Fitting a minibinder to an enterococcal cyclo-ligase

A binder for 5-formyltetrahydrofolate cyclo-ligase from Enterococcus faces a mixed chemical problem. The site includes a helix where oily and charged side chains sit together, and loops where aromatic rings mingle with polar groups. Covering a greasy patch is useful, but any polar group buried along the way loses its water and needs a new partner.

The target sequence is: MTKQQLREQVLYALTRYSQTQEKHDEECHLGAKLLASPSFKQARSIGIYRSMAHEVDTWPIIQEALKTKQVSVPVVKQKRLVFQEIFPDTQYEKSNFGILEPMDAPEIVPETLDLLIVPGVAFTQSGKRLGYGGGYYDRFLTANAHTTISLAMQLQLVSEEILPIEAHDQRIQQILTV

The starting minibinder, 69 residues long, is: DLREFAKEIAEELRDAPEGSSEEGDEAPRDLIEAAERLADALENGDYDNTPEAVREFIRAYFEFMREYY

Co-folded model of the target and the binder:
Amino acid sequence: MTKQQLREQVLYALTRYSQTQEKHDEECHLGAKLLASPSFKQARSIGIYRSMAHEVDTWPIIQEALKTKQVSVPVVKQKRLVFQEIFPDTQYEKSNFGILEPMDAPEIVPETLDLLIVPGVAFTQSGKRLGYGGGYYDRFLTANAHTTISLAMQLQLVSEEILPIEAHDQRIQQILTV
Amino acid sequence: DLREFAKEIAEELRDAPEGSSEEGDEAPRDLIEAAERLADALENGDYDNTPEAVREFIRAYFEFMREYY
């Protein structure tokens, strides 16, 4: 099975799962586990993606983090991943590609992030990550050392042997599951 | 259901600002079209075309995620 075949298989499963009560329950438990984790509690500045419908819903996590922490969200600019700081009153607008992006949001210096919540299609328990293939997070993590956590639903967990790691791939320090 | 998921994706993407797109920004348009075709196939019970519509939607969705996420 190629990486691309695995991506499409898991994405299909995620799209079907997205409309179920089981997904809602699992993502709520994952959010609670993240919020209770030592890494999250200790972080003063976090980077976290705004989820698409097939992903763990990160919006409740973002809203909770904004009460006490600096929160930044990723934006792709000129084929690079940058993080922009958001606030409770931040307004959003759709980009040319239909993606909600924060308005008037300052870019942060990557070194200020204490914790990065990293998305992916699939994960192994050892911290291997299968991304969407654009390499944005792999390049960002190569250039910047961060504490990293990924939120993995059970259907995103795959065995170590079907997800080969390449020399440039970065491991996620902690894969949260429930 | 998959029909509602596809409709949600198409709706999230449809409201891009006019005139700010360049020729060759195909991934959002391709995903919107594939999502609409899938939703239509499912709504009309077009079971002969549904398997292909699913494959096209998943491919387009992945290509969109690859480009912008």

All structures and binding effects here are model predictions, and experiments might disagree. A script chooses the edits, and each mutant is built from and compared with the best design so far, called the working design.

The first mutant changes the binder's Asp15 to Tyr, in a loop where the aspartate only grazes the target's Lys94. The predicted hold on the target is much weaker. The model cannot place this mutant reliably, and so faint an original contact does not explain the loss. Asp15 stays.

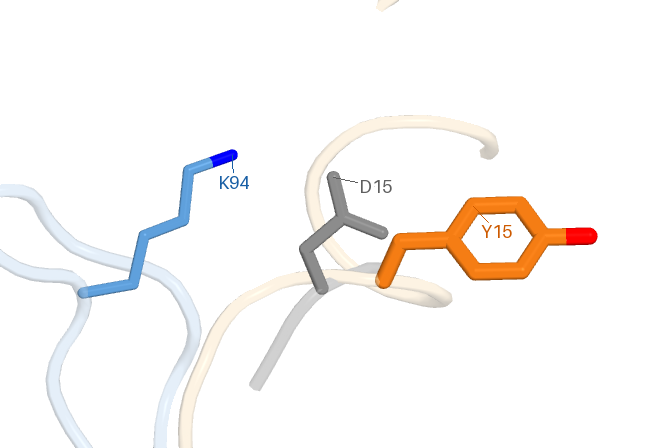
Asp15 to Tyr, overlaid on the earlier pose near Lys94, with the old side chain gray, the new one orange and target residues blue. The close-ups each come from a single predicted structure, whose polar contacts are dashed; only those that persist from model to model count as bonds in the text.

Next comes Arg59 to Phe in the binder's third helix, where the arginine forms a salt bridge with the target's Glu8. The edit is expected to leave affinity about the same. Phenylalanine merely brushes that glutamate, which suggests the bridge contributes little, as is common for charge pairs exposed to water. The edit is not kept.

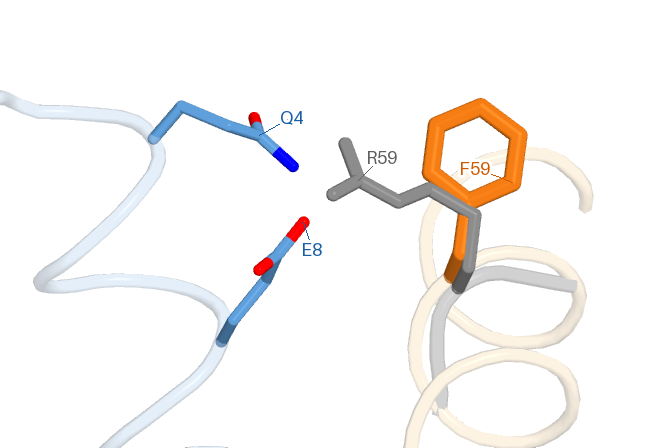
Arg59 to Phe, with the target's Gln4 and Glu8.

Gly24 to Gln adds a side chain at a binder loop position with no consistent target contact. This variant shows better predicted binding. The glutamine lightly touches the target's Asn96 and Phe97, while the binder's Phe64 gains contact with Met52 and its Glu12 loses a salt bridge to Lys94. Replacing a flexible glycine may steady the loop. This becomes the working design.

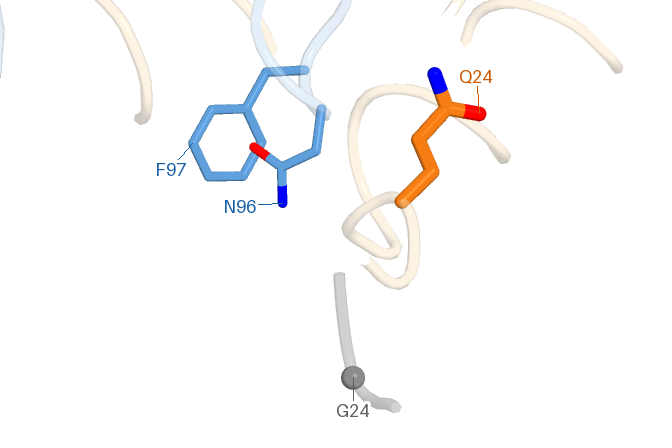
Gly24 to Gln beside the target's Asn96 and Phe97, with the old binder overlaid on the new pose.

Phe62 to Asp replaces a third-helix ring that lies against the target's Gln4, Arg7 and Tyr132. With aspartate in the binder, computed affinity falls sharply. No dependable pose emerges. A short, charged group probably cannot cover the same surface, and the nearby target Glu8 may repel it. Phe62 is retained.

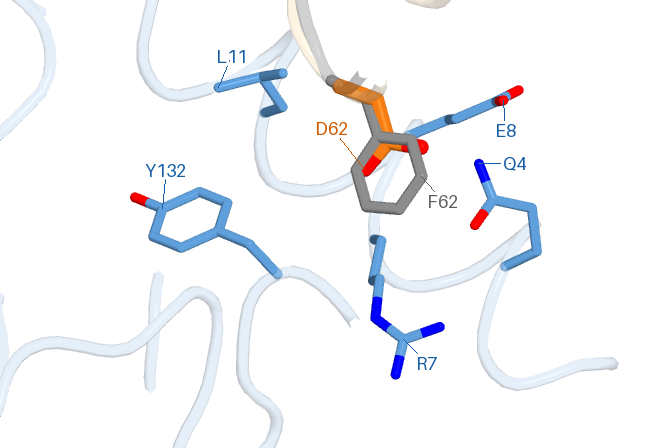
Phe62 to Asp, overlaid on the earlier pose among the target's Gln4, Arg7, Glu8, Leu11 and Tyr132.

Glu22 to Arg reverses the charge of a binder loop residue that just reaches the target's Asn96. By the prediction, this variant may well bind less tightly than the working design. Arginine finds no lasting partner. The contacts explain little here, though a positive charge could be unwelcome near the target's Lys94. The edit is dropped.

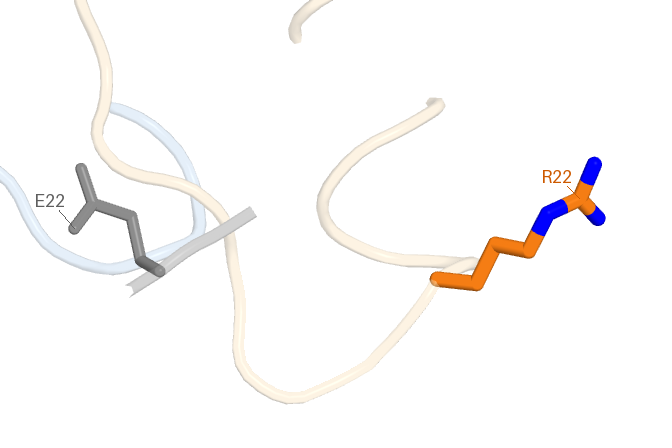
Glu22 to Arg, with the old binder overlaid on the new pose and no target residue near enough to draw.

Tyr61 to Phe removes a hydroxyl from the third helix. The tyrosine rests on the target's Leu11, Thr15 and His54 and hydrogen bonds to that histidine. The variant's modelled hold is far weaker. The ring still meets Leu11 and His54, but the hydrogen bond and the Thr15 contact vanish, so the hydroxyl seems to secure the ring at this partly polar spot. Tyr61 stays.

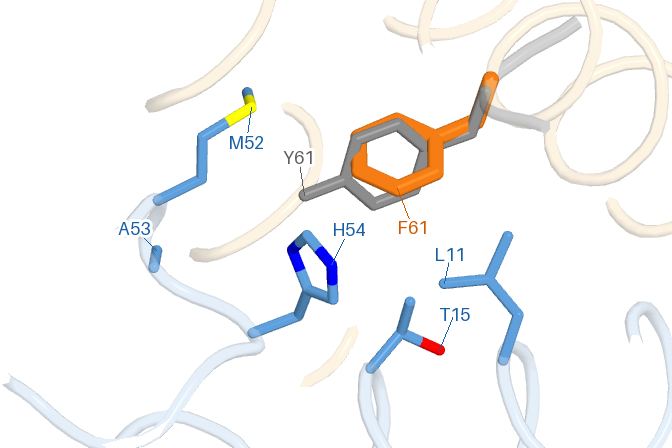
Tyr61 to Phe, with the target's Leu11, Thr15, Met52, Ala53 and His54.

One mutant combines Gln24 to Thr, Phe62 to Ile and Arg66 to Ile. On the target, Gln24 skims Asn96 and Phe97, Phe62 meets Gln4, Arg7 and Tyr132, and Arg66 lies over Tyr132 and Gly133. Together the edits are expected to leave affinity roughly intact. Thr24 has no stable contact, Ile62 settles against Arg7, Glu8 and Leu11, and Ile66 keeps the arginine's partners. The binder's Glu67 loses a backbone hydrogen bond to Tyr136. Gains and losses could be cancelling, and none of these edits is kept.

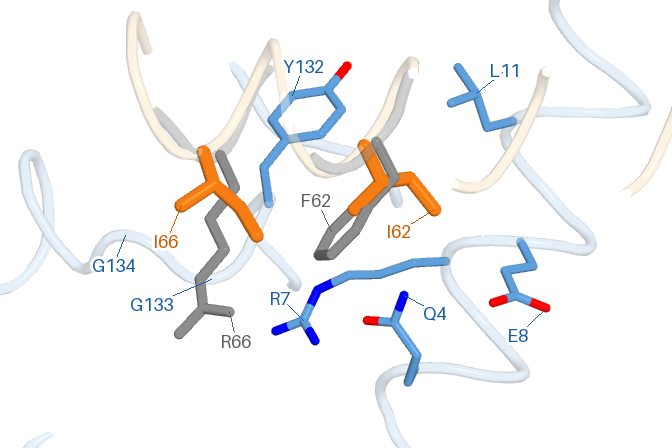
Phe62 to Ile and Arg66 to Ile, with target residues including Arg7, Glu8, Leu11, Tyr132 and Gly133.

Pro28 to Ile alters the binder's second helix, where the proline sits against the target's Phe97. This variant shows much poorer predicted binding. Isoleucine leaves Phe97 and only grazes Asn96, and the binder's Leu13 loses Gly98. New contacts from the binder's Phe64 and Tyr69 do not compensate. Proline probably offers both a compact face for the aromatic ring and a useful backbone constraint, and it stays.

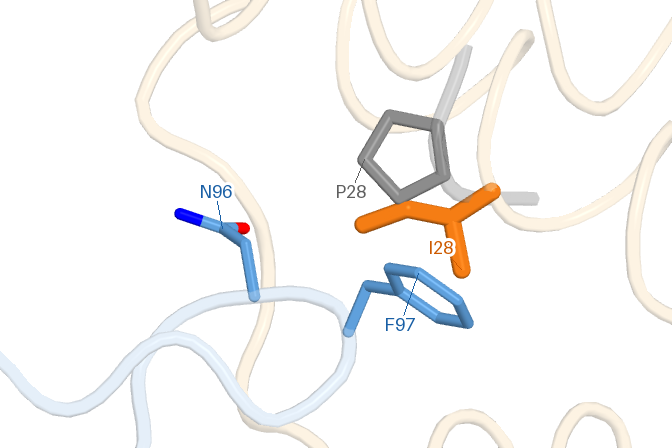
Pro28 to Ile, with the target's Asn96 and Phe97.

Glu12 to Gln, Asp25 to Asn and Arg59 to Asp arrive together. Glu12 has a backbone hydrogen bond with the target's Lys94, Asp25 leans on Phe97, and Arg59 has no persistent contact in the current pose. With all three edits, predicted affinity falls. Gln12 keeps its bond, touches Met52 and hydrogen bonds to the backbone of Gly98. However, Asn25 loses Phe97, and Asp59 puts a negative charge near the target's Glu8. Either could outweigh the added contacts, but the effects cannot be separated. The set is discarded.

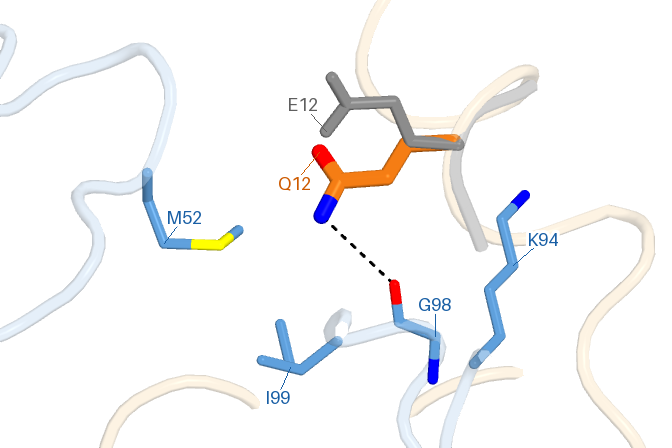
Glu12 to Gln, with the target's Met52, Lys94, Gly98 and Ile99.

Asp25 to Leu puts an oily side chain where the binder's aspartate meets the target's Phe97. Taken alone, this edit is predicted to loosen binding. Leucine only brushes Asn96, and the binder's Phe64 loses Met52. Since asparagine also left Phe97, aspartate may help shape the loop that makes this contact. Asp25 remains.

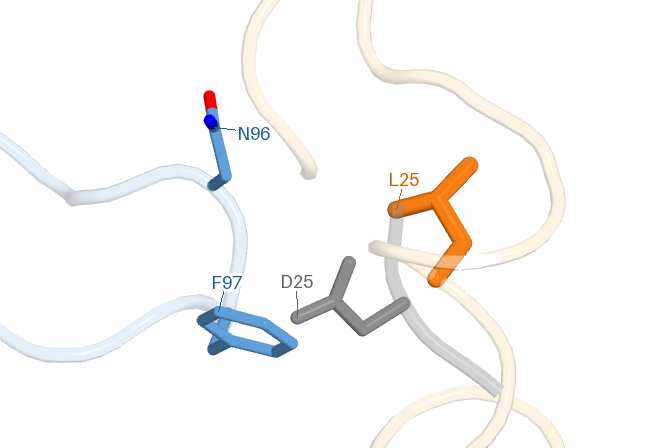
Asp25 to Leu, with the target's Asn96 and Phe97.

Phe62 to Leu revisits the binder ring that touches the target's Gln4, Arg7 and Tyr132. The variant's predicted hold is stronger. Leucine gives up Gln4, keeps Arg7 and Tyr132, and adds Glu8 and Leu11, while the binder's Arg59 comes to rest against that same glutamate. A medium-sized nonpolar group seems to nestle against the target helix better than a flat ring, consistent with the tolerated isoleucine combination and the loss with aspartate. Leu62 joins the working design.

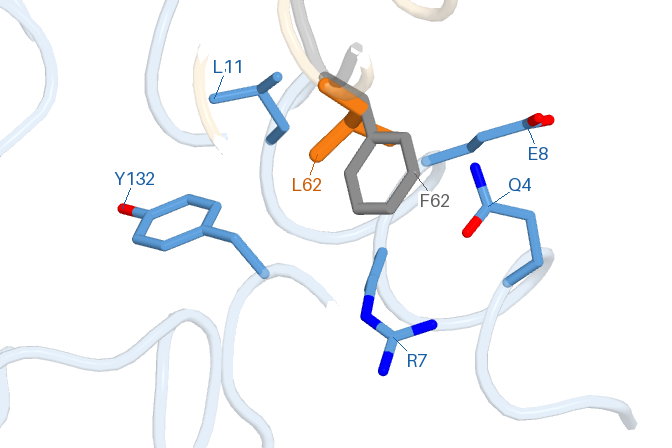
Phe62 to Leu, with the target's Gln4, Arg7, Glu8, Leu11 and Tyr132.

Leu2 to Ile reshapes a first-helix side chain in light contact with the target's Tyr12 and Thr15. The edit is expected to make little difference to affinity. Isoleucine sits more firmly on both, but the binder's Leu62 loses Tyr132 and its Tyr69 loses Met52 and Ile99, perhaps offsetting the gain. Leu2 stays.

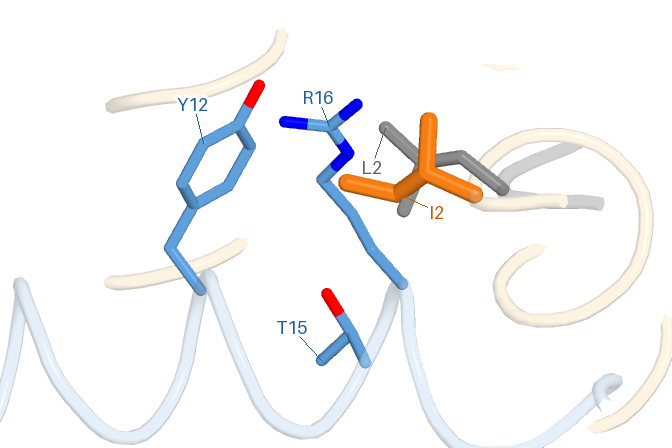
Leu2 to Ile, with the target's Tyr12, Thr15 and Arg16.

Tyr61 to Arg replaces the binder ring that now touches the target's Leu11, Thr15, Met52 and His54 and hydrogen bonds to the histidine. The variant shows far poorer computed binding. Arginine hydrogen bonds to Thr15 and His54 but loses the ring's packing, and the binder's Phe5 slips from Ser18 and His54. Together with the phenylalanine result, this suggests the position needs both a ring and a polar tip. The edit is rejected.

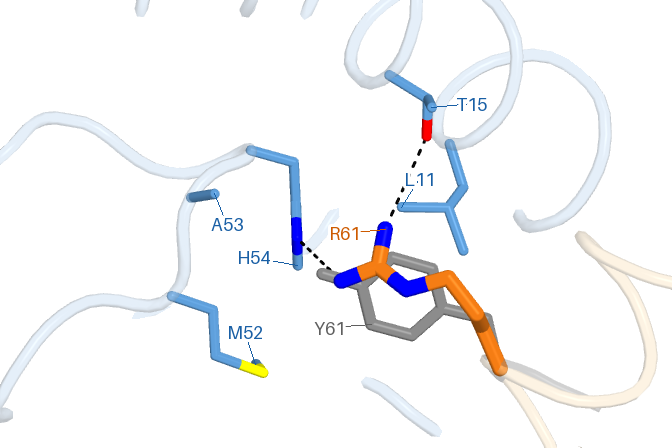
Tyr61 to Arg, with the target's Leu11, Thr15, Met52, Ala53 and His54.

The binder has a Glu8 of its own, which hydrogen bonds to the target's Gln19. When Glu8 to Ser is put into the binder, predicted affinity holds about level. Serine makes no regular contact, so the lost bond is probably one that water replaces easily. The glutamate is retained.

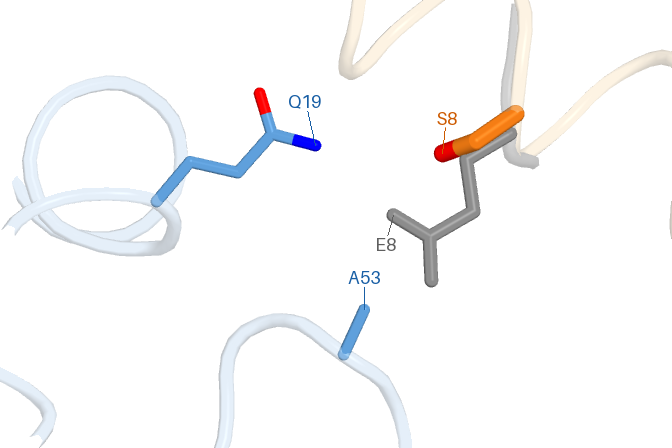
The binder's Glu8 to Ser, with the target's Gln19 and Ala53.

Glu67 to Tyr changes a third-helix residue that has a backbone hydrogen bond with the target's Tyr136. In the model, this variant may well bind about as tightly as the working design. The new ring hardly reaches Tyr136. The binder's Tyr69 gains a hydrogen bond to the backbone of Arg50 but loses Ile99, and its Leu62 and Arg66 lose Tyr132. Contacts appear to be reshuffled without net benefit, and Glu67 stays.

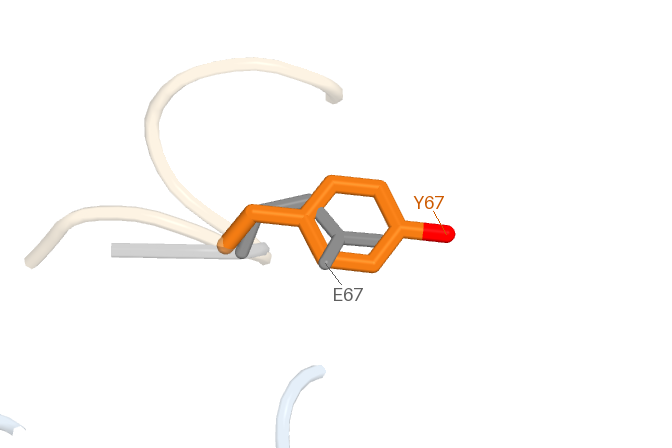
Glu67 to Tyr, with no target residue near enough to draw.

Another mutant combines Asp1 to Ser, Arg66 to Ala and Tyr68 to Lys. Asp1 grazes the target's Gln19, Arg66 covers Tyr132 and Gly133, and Tyr68 lies against Phe97 and Ile99. This variant's predicted hold is stronger. All three replacements keep those partners, and Lys68 adds Met52 and a hydrogen bond to the backbone of Arg50. Elsewhere, the binder's Asp25 forms a backbone-to-backbone hydrogen bond with Asn96, Glu67 trades Tyr136 for Phe97, and Tyr69 reaches Tyr49, while Tyr61 loses Met52 and Leu62 loses Tyr132. Lysine's greasy stem and polar tip plausibly suit this spot, but no single edit can be credited. All three enter the working design.

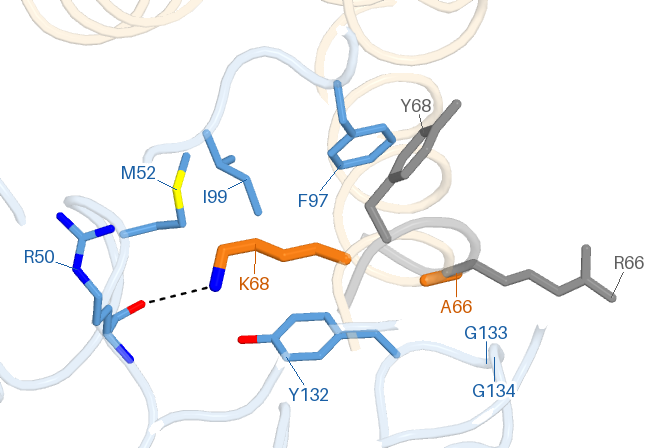
Tyr68 to Lys and Arg66 to Ala, with target residues including Arg50, Met52, Phe97, Ile99 and Tyr132.

Gly19 to Ser changes a binder loop residue with no sustained target contact. The edit is expected to leave affinity essentially intact. Serine also finds no partner, which likely explains the indifference, although the binder's Tyr69 loses its packing against Glu55. Gly19 stays.

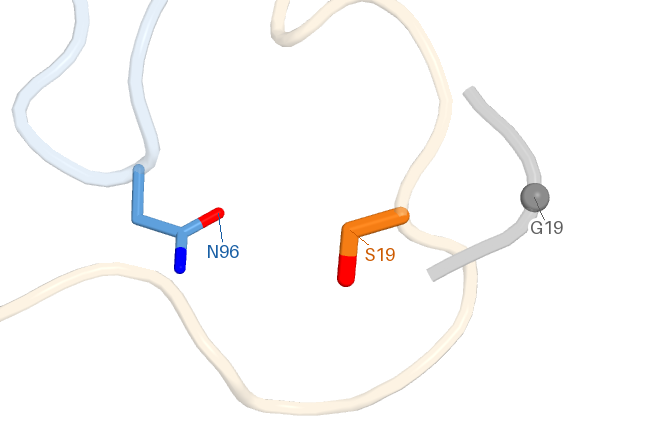
Gly19 to Ser near the target's Asn96, with the old binder overlaid on the new pose.

Leu2 to Ala shortens a binder side chain that now rests against the target's Arg16. The variant shows much poorer predicted binding. Alanine only skims Gln19, and the pose shifts. The binder's Leu42 and Tyr47 find new contacts, but its Phe5 loses Ser18 and His54 and its Glu8 loses Gln19. Since isoleucine was tolerated, nonpolar bulk here probably keeps the first helix in position. Leu2 is retained.

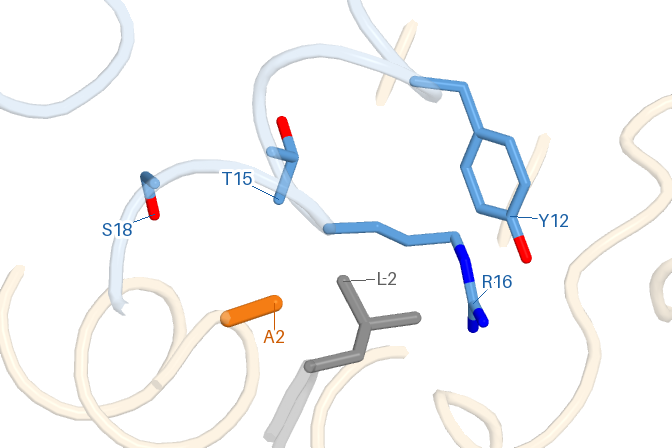
Leu2 to Ala, with the target's Tyr12, Thr15, Arg16 and Ser18.

The best design overall carries Asp1 to Ser, Gly24 to Gln, Phe62 to Leu, Arg66 to Ala and Tyr68 to Lys. It is predicted to bind far better than the starting design, with a confidently modelled interface.

Its sequence is: SLREFAKEIAEELRDAPEGSSEEQDEAPRDLIEAAERLADALENGDYDNTPEAVREFIRAYLEFMAEKY

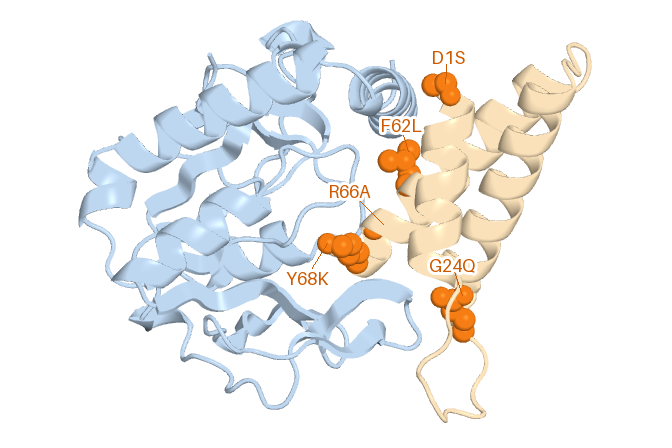
The final complex, with the target pale blue, the binder pale orange and side chains that differ from the start as orange spheres.

Along the target helix bearing Arg7, Leu11 and Arg16, the predictions favor well-fitted nonpolar side chains: leucine at binder position 62, and leucine or isoleucine at position 2. Position 61 calls for tyrosine, with its ring against the target's Leu11 and its hydroxyl available to His54. The binder's Phe5, Val54, Ile58, Phe64, Met65 and Tyr69 complete much of the modelled interface, though none was varied.

Around the target's Asn96 and Phe97, the predictions favor the binder's Glu22, Gln24, Asp25 and Pro28, apparently as much for loop shape as for direct contact. Lys68 and Ala66 are supported only as part of a group. Binder positions 8, 19, 59 and 67 each tolerate a substitution, so a drawn salt bridge or hydrogen bond need not be important. The predictions argue against an acid at 62, a small residue at 2, tyrosine at 15, arginine at 22, oily replacements at 25 or 28, and giving up either the ring or the hydroxyl of Tyr61.